# A nanobody against a bacterial plasmid stabilization protein

## The covered surface

The nanobody covers a helical face of a bacterial plasmid stabilization protein, together with a short strand near the target's N-terminus. The surface mixes nonpolar patches with charged side chains. Every statement about binding rests on computed structures, and neither the structures nor the outcomes are measured.

Target sequence: MPAVVRPTSAACADLLAAHDWYEHQSPGLGKDFVRMADAAFAGITRQPLLFPPVHRGLRRVLLRRFPYAVYYRVDDDAIRVIAVLHTAMDLGRLGER

Starting binder: QVQLVESGGGSVQAGGSLRLSCAASGTTSYIYAMGWFRQAPGKEREGVAALRILSESTYYADSVKGRFTVSLDNAKNTVYLQMNSLKPEDTALYYCAAALAYAGDPLLPGPYDYWGQGTQVTVSA

This is the structural model for those sequences.
């Protein structure tokens, strides 16, 4: 059973970019964004198969308060987050990962 | 790739205070969480306090709530553990740890990828 949510280096870059962008909009907003991402990761850990795959085994969960989605795969030994992207972005970008 | 250097351990009488420091260096800027763990002789390693780096959310074991404070100095990539009102039961080898992955409970040691060598804290009655 997977017990650890592990972001790829690309997903980490997504988180940092979004954090920095929101922090520049208003002090503290980047921290709020990260808190909502962490809440999504916690939800994925509790129920990794809750939402059906959206693309070849890739699953998606939406963040609260922010128009972003977490894209992840459930492997035998880990839950792998491959992207944290704005919901308006083209799903084709996921294939590059 | 991440190197953790602890400092600030020592001996103190009960009721005293110590501040531990953990400086992180290396090639990654994406440390997800840093935590403080401790192990007394004959006991299992236990989580004491942890900090989620980007959000600065903090987590504490019940046994240290109100006495210990974890904090971050982003400019120095350093996490501190301020330990007040120390008790003999706090005597242990204290480790700093860093996780590159999210763990559900940041006080559990399994998700932590990098560990310091530890610094001894001794609290005499």
């Amino acid at each position: 059973m997977p017990a650890v949510v592990r972001p790829t280096s690309a997903a980490c870059a997504d988180l940092l970019a979004a954090h920095d962008w929101y922090e520049h909009q208003s002090p503290g907003l980047g921290k709020d964004f990260v808190r909502m991402a962490d809440a999504a990761f916690a939800g994925i850990t509790r129920q990794p198969l809750l939402f059906p795959p959206v693309h070849r085994g890739l699953r998606r969960v939406l963040l609260r308060r922010f128009p972003y989605a977490v894209y992840y795969r459930v492997d035998d030994d880990a839950i792998r987050v491959i992207a944290v992207l704005h919901t308006a972005m083209d799903l084709g970008r996921l294939g590059e990962r | 790739q991440v190197q953790l250097v602890e400092s600030g351990g020592g001996s103190v009488q009960a009721g005293g205070s110590l501040r531990l420091s953990c400086a992180a260096s290396g090639t990654t800027s994406y440390i997800y969480a840093m935590g403080w763990f401790r192990q007394a002789p004959g006991k299992e390693r236990e989580g004491v306090a942890a900090l989620r780096i980007l959000s600065e959310s903090t987590y504490y074991a019940d046994s240290v709530k109100g006495r210990f404070t974890v904090s971050l100095d982003n400019a120095k990539n350093t996490v501190y553990l301020q330990m007040n009102s120390l008790k003999p039961e706090d005597t242990a080898l204290y480790y700093c740890a860093a996780a590159l992955a999210y763990a559900g409970d940041p006080l559990l040691p399994g998700p932590y990828d990098y560990w310091g060598q530890g610094t001894q804290v001794t609290v005499s009655a």

Numbering runs sequentially along each chain and follows no antibody scheme. In the starting model, the binder's CDR1 meets target C12, D38 and F41. CDR2 lies across target H19, K31, V34, R35 and D38, and CDR3 reaches target F41 and the strand residues V5 and R6. All changes are made in the binder, and each variant is built on and compared with the best design so far.

## The helical face and the adjoining strand

Where Y32L and S55T are made, the binder's predicted affinity slips. In the starting design, Y32 in CDR1 hydrogen-bonds to target D38 and rests against target F41, while S55 in CDR2 sits on target V34 and forms a backbone hydrogen bond with target R35. Leucine lacks the tyrosine hydroxyl, and threonine adds a branch near the backbone. Either could be responsible, but the variant has no reliable pose to inspect.

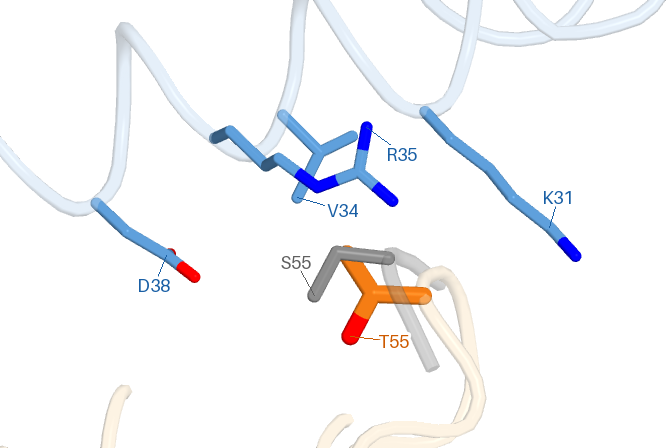
S55T beside target K31, V34, R35 and D38, with the old side chain in gray, the new one in orange and target residues in blue. Here and below, any dashes link polar atoms that lie close in one sampled model; the text goes by what most predictions agree on, which may be fewer bonds.

With R52N and S55Q, interaction with the target is predicted to be strongly disfavoured. Binder R52, in CDR2, lies against target D38 and forms a salt bridge that neutral asparagine cannot make. Glutamine needs more room than serine beside target V34. The complex cannot be modelled with confidence, and the two effects cannot be separated.

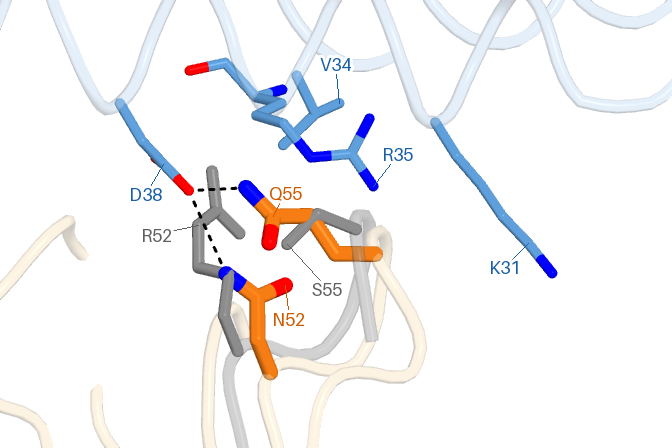
S55Q and R52N with target K31, V34, R35 and D38.

R52P with Y102R is a large predicted loss for binding. Binder Y102, in CDR3, shares a backbone-to-backbone hydrogen bond with target V5 and packs against target V5 and F41. Arginine brings a charge to these nonpolar neighbours, while proline gives up the salt bridge and constrains CDR2. Both are plausible costs, and no dependable pose emerges.

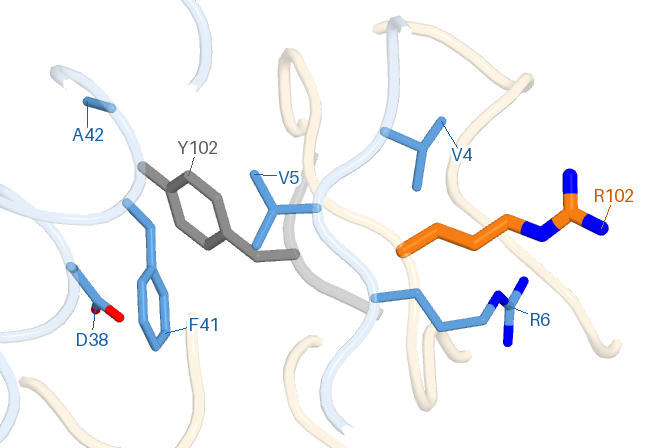
Y102R near target V4, V5, R6, D38, F41 and A42, with the variant laid onto the earlier design's pose.

Put simply, S57R and A101Q make the modelled binder stick less tightly. Binder S57 only grazes target R35, and arginine there finds no lasting partner, perhaps because like charges repel. Binder Q101 leans on target R6 as alanine does. Elsewhere, binder L54 gains contact with target L16, but binder Y32 loses target F41, which may contribute to the decline.

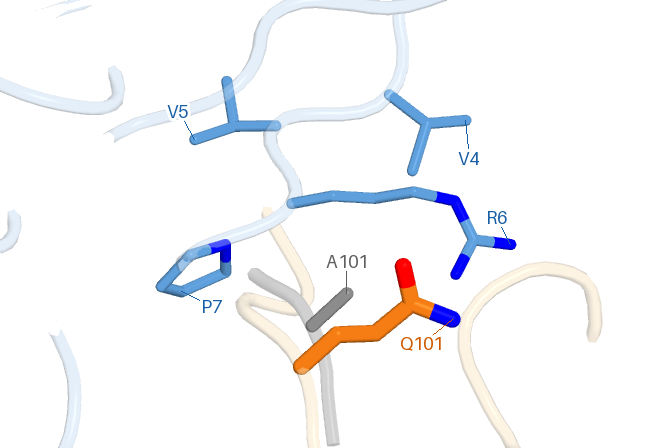
A101Q beside target V4, V5, R6 and P7.

## CDR2 around target V34 and D38

For S55F alone, the computed call is strongly unfavourable. A large ring replaces the small serine that fits against target V34 and R35, and no trustworthy pose results. Because this change is isolated, the loss belongs to position 55, and crowding is a reasonable inference.

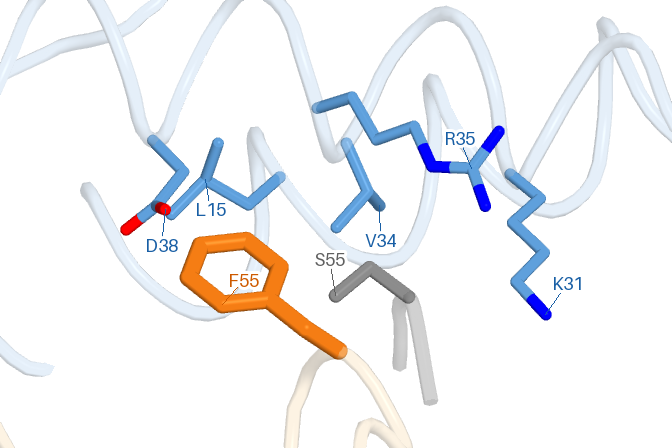
S55F among target L15, K31, V34, R35 and D38.

The R52N, S55Y variant is predicted to perform far worse than the best design so far. It gives up the salt bridge to target D38 and again places a ring beside target V34. The pose is uncertain, but the result suggests that a hydroxyl does not make up for bulk at binder position 55.

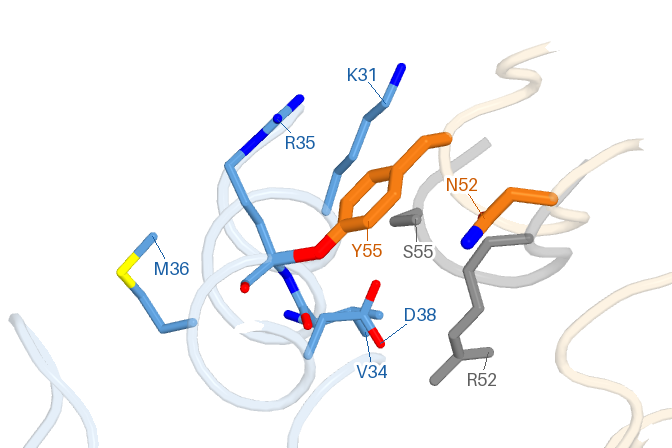
S55Y and R52N with target K31, V34, R35, M36 and D38.

Where Y30W and S55F are combined, modelled affinity falls steeply. Binder Y30, in CDR1, rests on target C12, and tryptophan enlarges its ring, with no reliable placement for the variant. S55F is already a large loss by itself, so this says little about tryptophan beyond its failure to compensate.

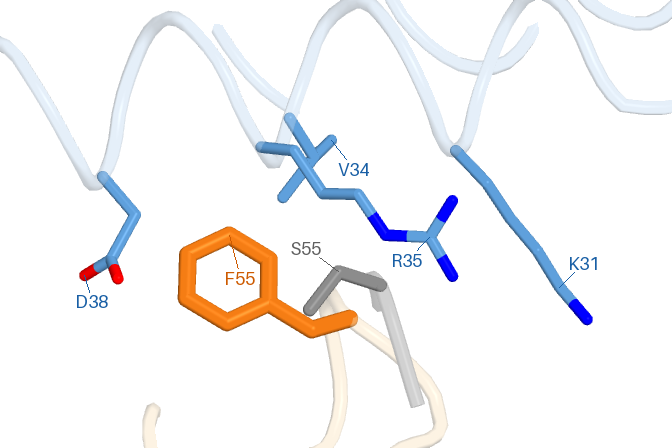
S55F beside target K31, V34, R35 and D38.

Under R52S and L54I, the computed interaction is heavily disfavoured. Serine removes the charge that faces target D38. Binder L54 packs against target H19 and V34, and isoleucine keeps its nonpolar character but branches closer to the backbone, which could spoil the fit. Without a credible pose, neither change can be singled out, and the starting design remains the best so far.

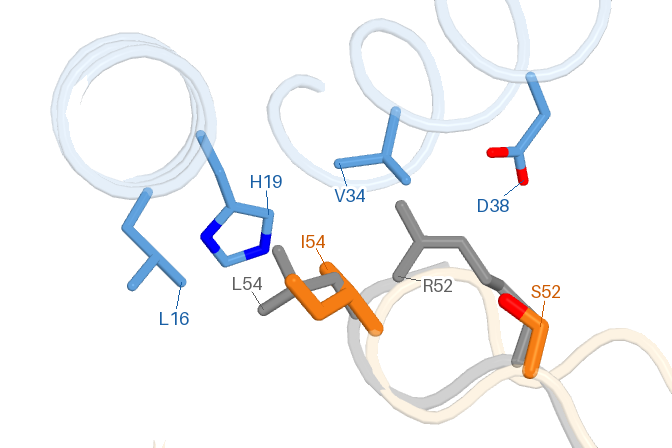
L54I and R52S with target L16, H19, V34 and D38.

## CDR3 and CDR1 at the edges of the site

L100R with G104E is a predicted gain for binding. In CDR3, G104 has no persistent target contact, whereas E104 forms a salt bridge with target R46. Binder position 100 stays peripheral, with leucine brushing target P7 and arginine brushing target R6 and P7. The new charge pair is the likelier explanation, though it is not tested alone. Both changes are carried forward.

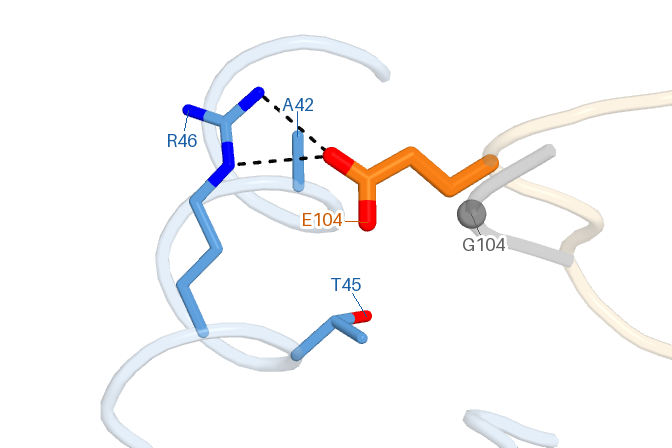
G104E with target A42, T45 and R46.

Y30D and P111V make the binder stick more tightly in the model. Binder Y30 by now touches target S9 and C12, and the smaller aspartate retains only C12. Neither proline nor valine at position 111, in CDR3, holds a steady contact here, although binder L54 picks up target L15. These contacts do not clearly explain the gain. Both changes are kept.

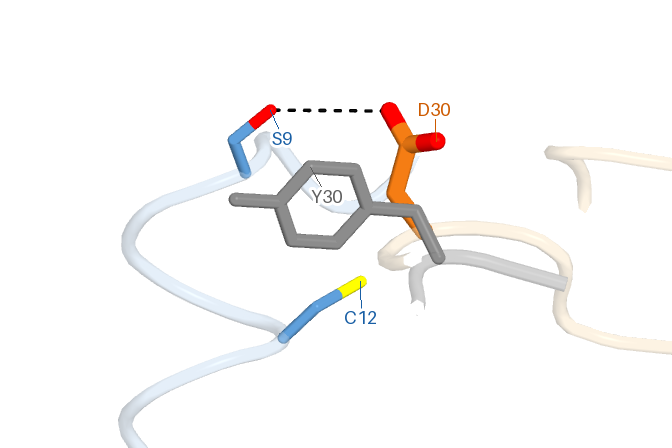
Y30D with target S9 and C12.

## CDR2 and CDR3 across the site

For R52F alone, the computed call is strongly favourable. The salt bridge to target D38 disappears, phenylalanine hardly touches that residue, and binder Y32 stops packing against it. However, binder S55 gains a hydrogen bond to target D38, binder S57 gains one to target R35, and binder D30 settles against target S9.

The ring may help indirectly, supporting the loop and leaving target D38 free for serine. The earlier losses with asparagine, proline and serine at position 52 all involve a second change, so they never establish that the salt bridge is needed. F52 is carried forward.

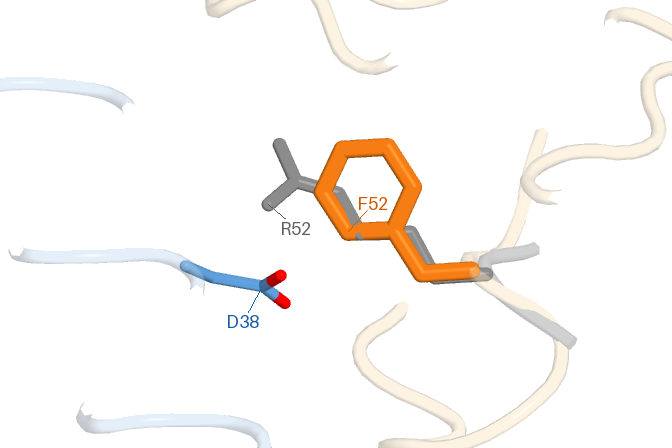
R52F beside target D38.

The F52R, D113Y variant is expected to perform far worse than the best design so far. Arginine recovers its salt bridge to target D38, but binder S55 loses its hydrogen bond there. In CDR3, D113 pairs with target R6, while tyrosine makes no stable contact. Binder D30 also leaves target S9, and binder A101 leaves target V4. Reversing R52F could account for much of the loss, so the share of D113Y is unclear.

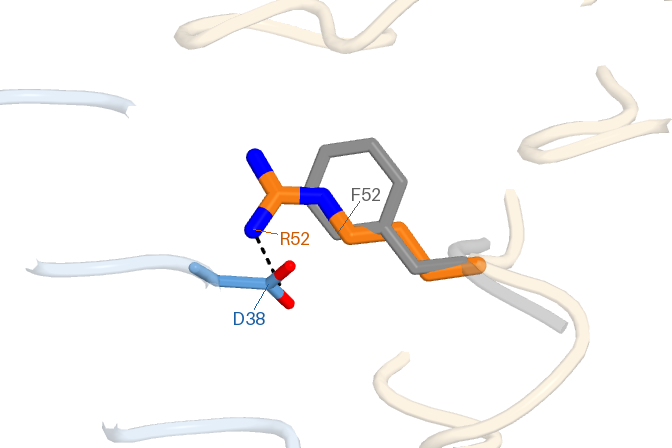
F52R beside target D38.

Where R100E and L108F are made, predicted affinity climbs. Binder L108, in CDR3, has no steady partner, but F108 lies against target M1 and P2, a nonpolar surface suited to a ring. Binder E100 only skims target V5, R6 and P7, although its charge may be more welcome than arginine's near R6. Binder Y102 also gains target T45. The credit cannot be divided, and both changes are retained.

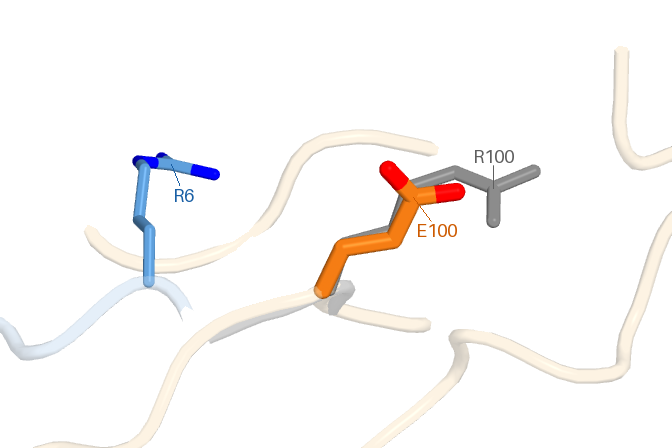
R100E beside target R6.

With L54T and D113L, the modelled interaction is strongly disfavoured. Binder L54 now covers target L15, L16 and V34. The shorter, more polar threonine touches target H19 and V34 and abandons both leucines. Binder L113 loses the salt bridge to target R6 with nothing in its place, and binder D30 slips off target C12. Lost nonpolar packing and lost charge pairing may both contribute.

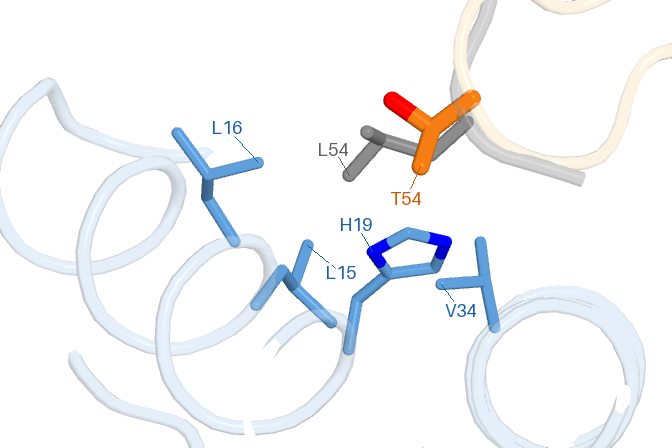
L54T with target L15, L16, H19 and V34.

S57T is predicted to be roughly binding-neutral. Serine's hydrogen bond to target R35 gives way to a glancing threonine contact, while binder F52 moves against target D38. The two shifts may offset each other, or that hydrogen bond may matter little. Serine stays.

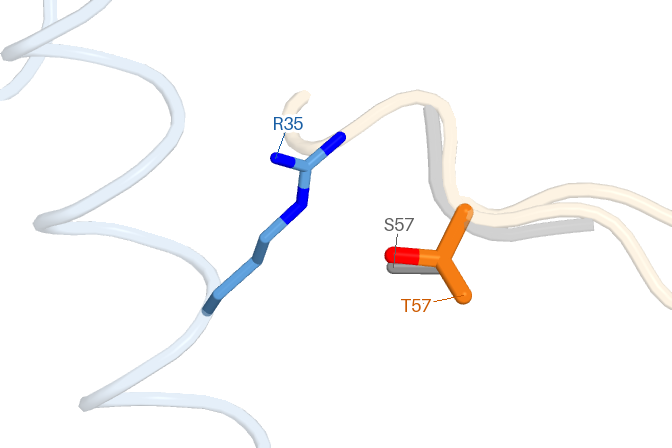
S57T beside target R35.

F52L and Y102D make the binder stick far less tightly in the model. Binder Y102 by now spans target V5, D38, F41, A42 and T45, in addition to its backbone bond with V5. Aspartate removes that broad ring and brings a negative charge near target D38. Leucine may also support CDR2 less well than phenylalanine, but no reliable pose is available to distinguish these explanations.

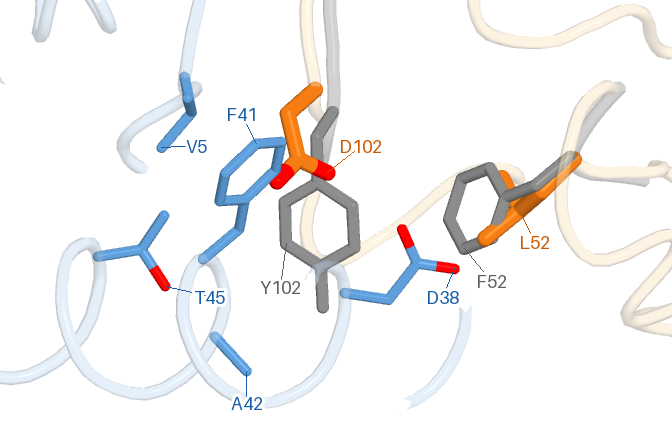
Y102D and F52L near target V5, D38, F41, A42 and T45, with the variant laid onto the earlier design's pose.

## What this target wants from a binder

The best design overall differs from the start by Y30D, R52F, L100E, G104E, L108F and P111V. It is predicted to bind far better, with a confidently modelled interface.

Final binder: QVQLVESGGGSVQAGGSLRLSCAASGTTSDIYAMGWFRQAPGKEREGVAALFILSESTYYADSVKGRFTVSLDNAKNTVYLQMNSLKPEDTALYYCAAAEAYAEDPLFPGVYDYWGQGTQVTVSA

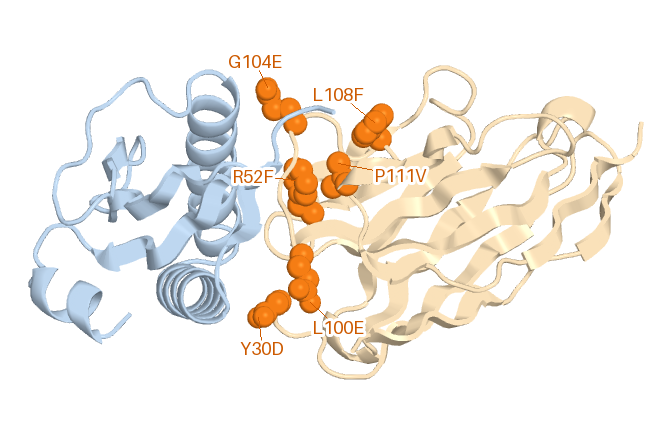
The whole final complex, with the target in pale blue, the binder in pale orange and side chains that differ from the start as orange spheres.

On the helical face, the predictions favour a small serine at binder position 55, hydrogen-bonded to target R35 and D38, and phenylalanine over arginine at 52. These two positions have the clearest evidence from single changes. Binder L54 covers target L15, L16 and V34, and binder Y32 packs on target P7 and F41 while hydrogen-bonding to D38. Position 57 accepts serine or threonine.

Along the strand and N-terminus, the favoured design uses aromatic and small nonpolar side chains. Binder Y102 bridges target V5 and the helical patch around F41, binder F108 covers target M1 and P2, and binder A101 and V111 meet target V4. Acidic residues complete the rim: binder E56, E104 and D113 pair with target K31, R46 and R6, respectively, and binder D30 hydrogen-bonds to target S9.

The predictions argue most directly against bulk at binder position 55. With less certainty, because the changes come in pairs, they also discourage a charge at 102, replacing Y32 or L54, and removing the acid at 113. A salt bridge is not worth keeping for its own sake, since giving up the one to target D38 through R52F produces the largest predicted gain.